The target was a peptidase M15B domain-containing protein from Cellulomonas.

Target sequence: MPTADGDGSNGHMPASAMCQVPWGTDQLGFAQYLRCDAADALTALNEAFRAQFGASLDMDLTYRSYDDQVAMKQAFGGLAAAPGTSSHGLGTALDVQEWPETYGFGTARYDWLVANGPTYGWYAPARVRQGQPYEEYWHFEYGPGRTS

Starting minibinder: MARDERIDRLFDYVEEALEELMEEITRRIRRRAGSLSPRSLHILDQIRDEARKLLDWARRMRRDDDYDPDELREILDRLKNAFQFLARLLSEDE

The predicted pose of the binder on its target:
């Protein structure tokens, strides 16, 4: 959760810079937050996605606080990003649901997001593309002008 | 070959342990619904998500015959850690 006294460092994003994704709750109903410019851009991307597929993006993870990343590091050690270093700690990263048949590499949804996301500033980083050691079909980041 | 059979058993252990972790978390959320704090529920959900991602990695390594035994052993070591952390988290929330 963003906090009123966050200083803008990774995992410490202030509530004043963060916006709730309006369709975005995870499977347990937790609110999803992004930096407000990223949230606005995702909303526009989602409108185009809905026009193409008839449903909103299936949201899984957006912002992870520093304290939650500490918990992930305690559970998974070397397999988890160190607190303060996660791509999800800045409010500019999104995981869609880990549903291989729906969002996996080569699905219509994945291909569409890779092709069309950059128009809205959302891209699949090169490091998570198919064939990479740590490929993640679910992971996208906000960076206007980026295509990878 | 004996090493190939041991690697197949290692993959069996990794995949089964990851599935068991995810099922245990699902079972604890269901059994403890209404008594767990929102923060504990959110942490449990995140642990389950990471376990699913690790399972995808293990299945890819196995399917593509593209594995490093050290990575597989690291996953097993972290699963032991994750089960211990889960037990501690739930005892503190009670």

All structures and binding effects described here were predicted by computation, and none was measured.

Step 1 made the substitution R52E in the binder's second helix, and computed binding went down. R52 had rested against the target's E98. Glutamate kept that contact but put one negative charge beside another, which probably explained the loss. The starting design remained the incumbent, the best design so far.

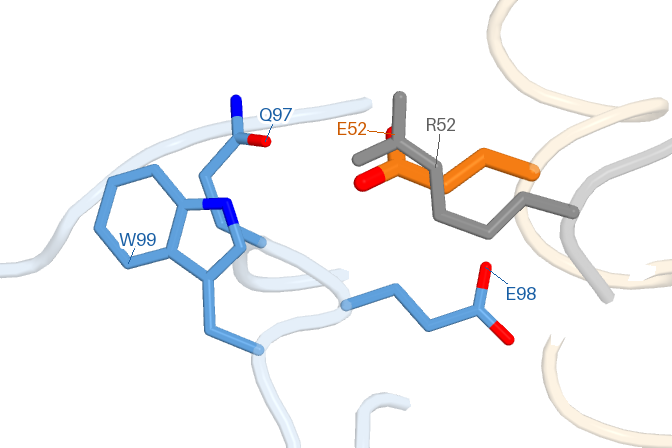
R52E beside target Q97, E98 and W99, with the old side chain in gray, the new one in orange and target residues in blue. These views use one predicted model apiece and draw its polar contacts as dashes; the text follows the consensus of the predictions, so the two can differ.

Step 2, D45E/R52I in the second helix, was inferior to the incumbent by the score and was dropped. The longer E45 reached the backbone of target Q27 and L28 with hydrogen bonds, but like D45 it lay near the negative charge of target D26. I52 still touched target E98. As in step 1, removing a positive charge beside E98 may have been costly, though here its effect could not be separated from that of D45E.

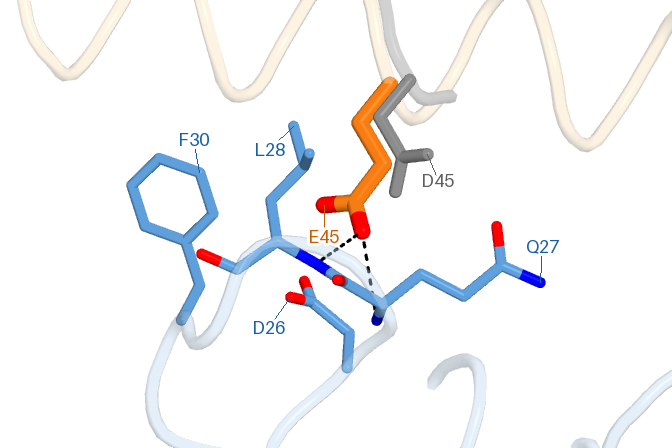
D45E with target D26, Q27, L28 and F30.

Step 3 combined Q46D in the second helix with F85M in the third, and computed binding fell sharply. Q46 had hydrogen-bonded to target R64 and D68 and leaned on M72, while F85 had covered target A71, Q74 and A75. The variant could not be placed reliably on the target, so its contacts were unknown. A short acid near D68 and the loss of an aromatic ring were both plausible causes. The pair was discarded.

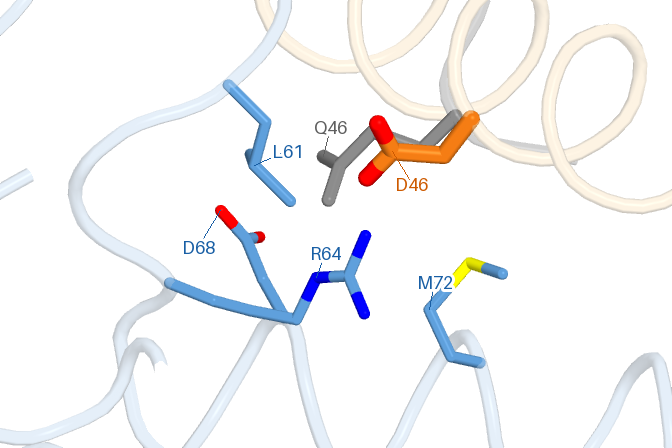
Q46D with target L61, R64, D68 and M72.

Step 4 tried Q46M alone, which was predicted to boost binding. Methionine gave up the glutamine's hydrogen bonds to target R64 and D68 and lay against D68 and M72. Nearby, the binder's H42 gained a hydrogen bond to target D68, and its R39 gained one to the backbone of target D67. The position seemed to suit a long, nonpolar side chain, with neighbors taking over the polar contacts. This design became the incumbent.

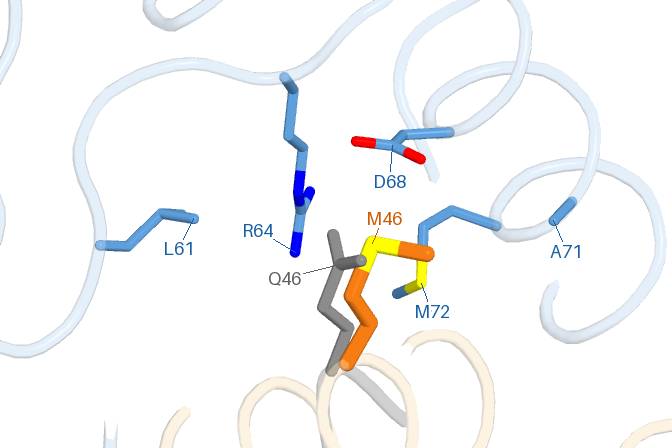
Q46M with target L61, R64, D68, A71 and M72.

Step 5, K53R/N81H in the second and third helices respectively, was predicted to diminish binding greatly and was set aside. K53 had formed salt bridges with target D60, D95 and E98 while lying against W138, and N81 had hydrogen-bonded to the backbone of target Q74 and A75. The modelled complex was too uncertain to show what replaced these contacts. Arginine's broad head may have fitted the acidic cluster less well than lysine's compact tip, but H81 could also have been responsible.

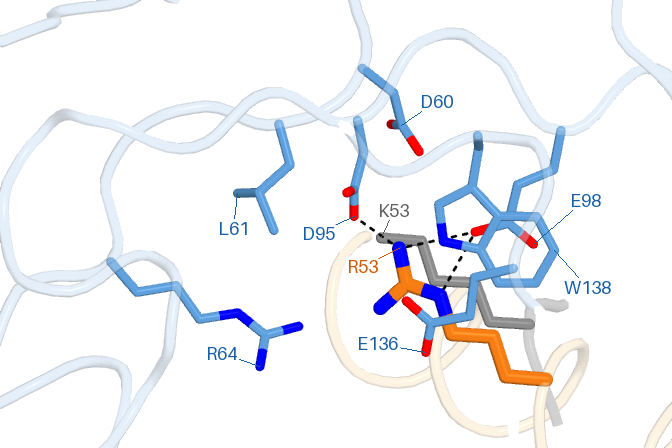
K53R with target D60, L61, R64, D95, E98, E136 and W138.

In step 6, E50D/D56F in the second helix left computed binding about level. D50 traded the glutamate's contact with target M72 for a salt bridge to R64 and stayed against F76. F56 lost the aspartate's hydrogen bond to target Y137 but spread across E135, Y137 and W138. These exchanges brought no net gain, and the incumbent stood.

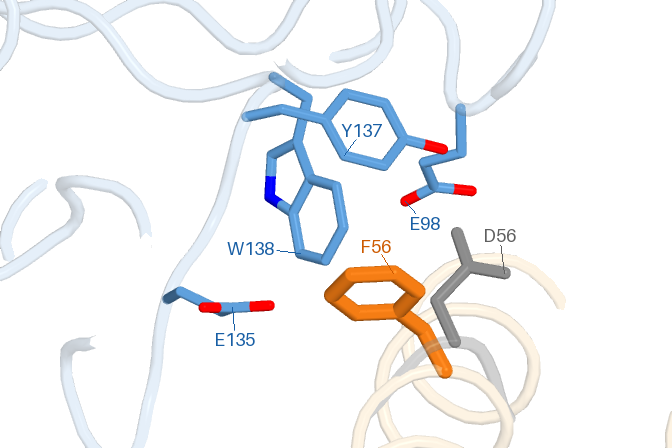
D56F with target E98, E135, Y137 and W138.

Step 7 paired D56N in the second helix with F85L in the third and proved inferior by the score. N56 preserved both the hydrogen bond to target Y137 and the contact with W138. L85 touched only target A75, whereas phenylalanine had also reached Q74. The smaller side chain on that target helix was the likelier cause, although neither substitution was tested alone. Neither was kept.

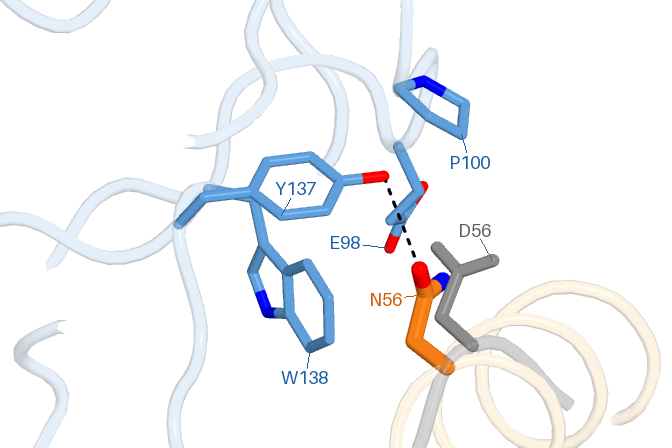
D56N with target E98, P100, Y137 and W138.

Step 8 introduced A33R, in the loop between the first two helices, and A82V, in the third helix, and computed binding went up. A33 had made no lasting contact, whereas R33 lay along target L28 and hydrogen-bonded to its backbone. V82 offered a larger nonpolar surface to target F76, though the alanine's backbone hydrogen bond to target A75 disappeared, as did the bonds from the binder's N81. Either substitution could have supplied the gain, and both entered the incumbent.

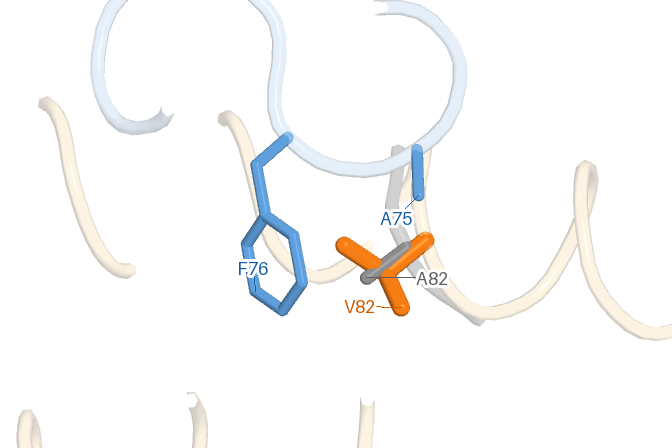
A82V with target A75 and F76.

Step 9 tested E50D by itself in the second helix, and the score was essentially unchanged. Aspartate again formed a salt bridge with target R64, kept F76 and let go of M72, which the binder's I47 picked up. Either acid appeared to serve here, and E50 was retained.

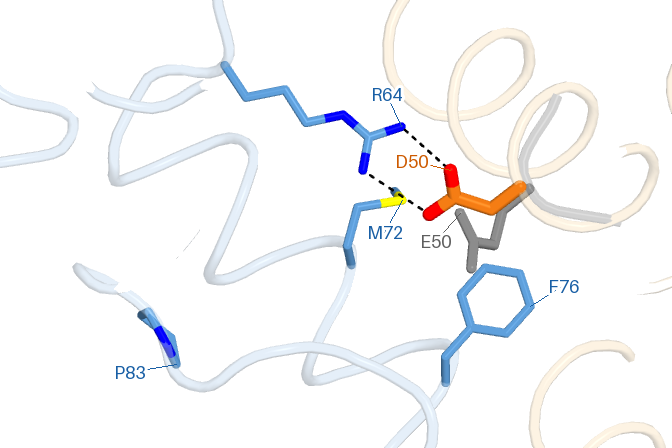
E50D with target R64, M72, F76 and P83.

Step 10, R33V in the binder's loop, was predicted to make little difference to binding. Valine lost both the hydrogen bond and the side-chain contact with target L28. Those contacts therefore seemed dispensable, which pointed indirectly to A82V as the more useful part of step 8. The incumbent kept R33.

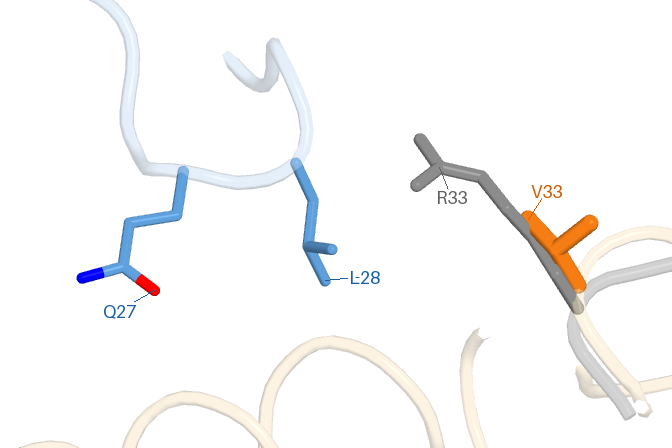
R33V with target Q27 and L28.

Step 11 joined R28Q in the first helix to R78E in the third, and the result was superior by the score. The binder's residue 28 stayed clear of the target before and after. R78 had hydrogen-bonded to the backbone of target F76 and touched F76, G77 and L79. E78 kept G77 and L79 and bonded to the backbone of target G78 instead. A carboxylate may have suited the backbone amides of this glycine-rich loop, though an indirect contribution from R28Q could not be excluded. Both were carried forward in the new incumbent.

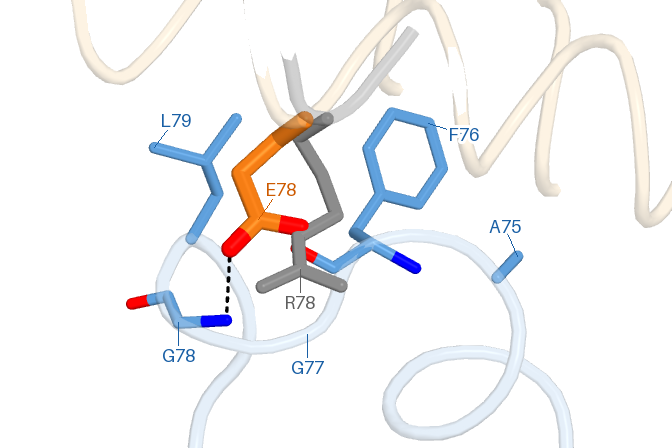
R78E with target A75, F76, G77, G78 and L79.

With step 12, W57Y/F85L in the second and third helices, computed binding went down. Y57 rested against target Y134 but lacked the tryptophan's hydrogen bond to the backbone of P133, and the binder's R60 lost its salt bridge and hydrogen bond with target E135. L85 again failed to reach target Q74. The repeat of step 7's decline added to the suspicion that position 85 needed its ring, without clearing W57Y. The incumbent was unchanged.

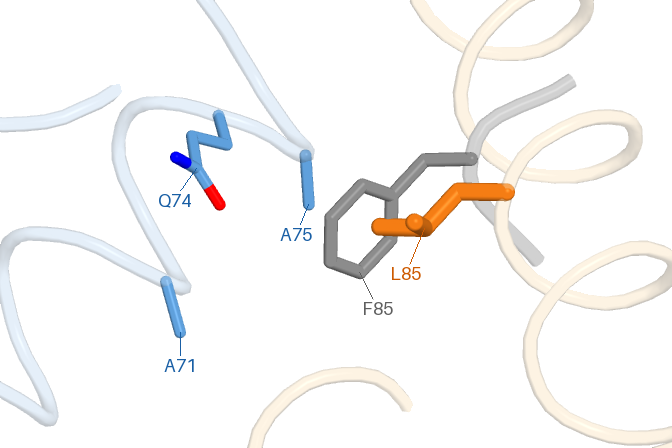
F85L with target A71, Q74 and A75.

Step 13, A51S/D56H in the second helix, was about even with the incumbent by the score and was not adopted. Residue 51 only grazed target F76, whether alanine or serine. H56 kept the contact with target W138, reached Y137 and hydrogen-bonded to E135, while the binder's R60 lost its bonds to that same glutamate. One partner for E135 may simply have replaced another.

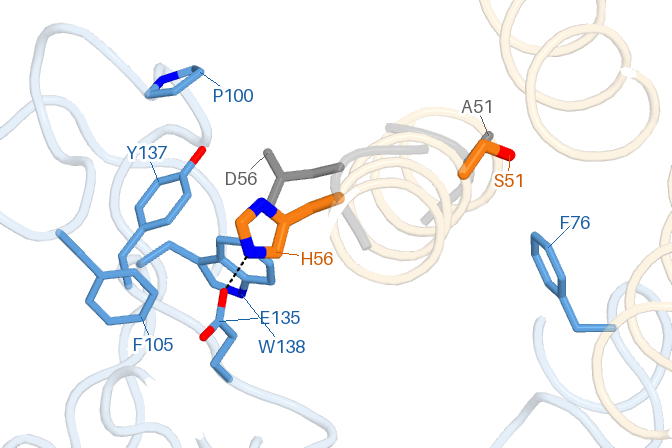
D56H and A51S with target F76, P100, F105, E135, Y137 and W138.

Step 14 made D49S/M61F, also in the second helix, and computed binding held roughly steady. D49 had sat near the negative charges of target D60 and E98, and serine replaced that apparent repulsion with a hydrogen bond to D60. However, the binder's K53 lost its salt bridge to D60, perhaps offsetting the benefit. M61 had only brushed target P133, and F61 found no consistent partner. The incumbent stayed.

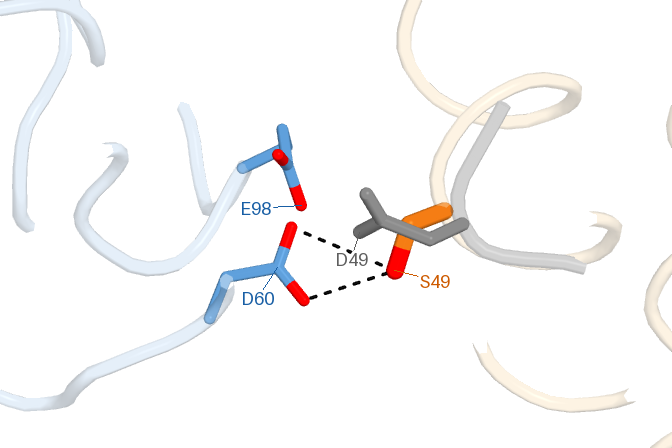
D49S with target D60 and E98.

Step 15, E50R/K53R in the second helix, was far inferior by the score and was rejected. R50 kept the contacts with target M72 and F76 and added a hydrogen bond to the backbone of L79. R53 still paired with target D95 and E98 but missed D60. That bridge had also vanished in steps 13 and 14 with little effect, so it could hardly explain the drop alone. Arginine's bulk at 53, shared with step 5, or a positive charge at 50 near target R64 may have mattered more.

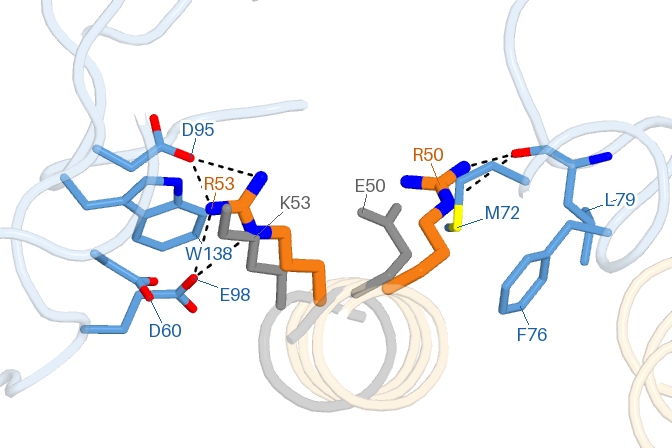
K53R and E50R with target D60, M72, F76, L79, D95, E98 and W138.

Step 16 brought M46N in the second helix together with E74R in the third and was predicted to diminish binding. The shorter, polar N46 touched target M72 but no longer D68, and R74 lost the glutamate's contact with target L79. The result fitted a preference for a long, nonpolar residue at 46, although E74R may have shared the blame. Neither substitution was retained.

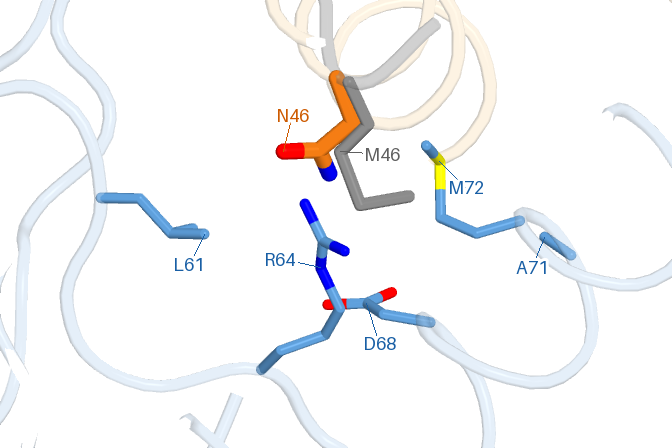
M46N with target L61, R64, D68, A71 and M72.

In step 17, R39A/V82M in the second and third helices sent computed binding steeply down. Alanine removed R39's salt bridge to target D68 and its hydrogen bond to the backbone of D67. M82 still touched target F76, though it may have been too long for the space that valine filled. The lost arginine was the more visible change, but the two effects were not separated. The incumbent again stood.

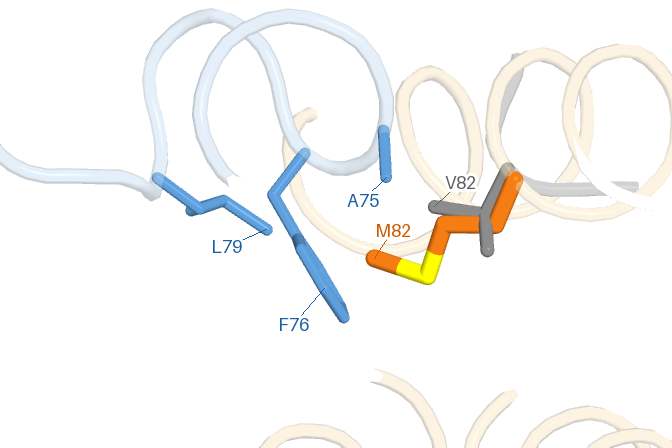
V82M with target A75, F76 and L79.

The best design overall was the incumbent from step 11, carrying R28Q/A33R/Q46M/R78E/A82V. It was far superior to the starting design by the score, and its interface was predicted with confidence.

Final minibinder: MARDERIDRLFDYVEEALEELMEEITRQIRRRRGSLSPRSLHILDMIRDEARKLLDWARRMRRDDDYDPDELREILDELKNVFQFLARLLSEDE

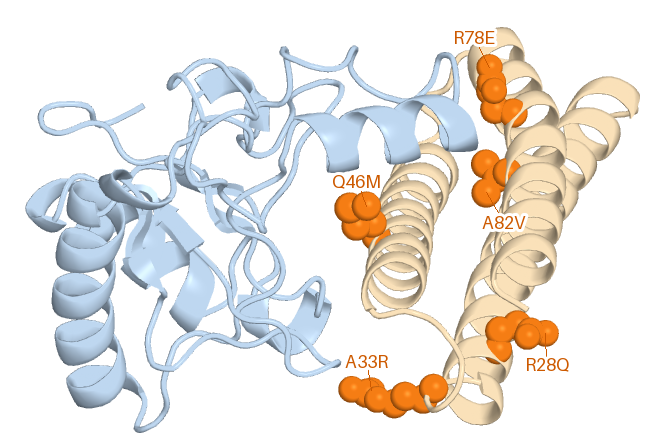
The final complex, with the target in pale blue, the binder in pale orange and side chains that differ from the start as orange spheres.

The predictions favored a binder whose second and third helices laid nonpolar side chains over the target's helix from D68 to F76. Methionine at binder position 46, against target D68 and M72, was the only gain traced to a single substitution. Valine at 82, against target F76, and phenylalanine at 85, over Q74 and A75, were also favored, on evidence from paired substitutions. The binder's I43, I47 and L54 completed this surface but were never varied.

Around that surface, the predictions favored positive charges facing the target's acids: binder R39 at D68, R52 at E98, and lysine specifically at 53, among D60, D95 and E98. The target's G77 to L79 loop appeared to suit a glutamate at binder position 78. Position 50 accepted either acid, and the replacements tried at 33, 49, 51 and 61, like the rings tried at 56, left computed binding about level even where they added contacts.

The clearest thing to avoid was an acid at binder position 52. The predictions also disfavored designs with a short polar residue at 46, arginine at 53, a replacement for F85, or R39A together with V82M, although each of these was seen only with more than one position changed.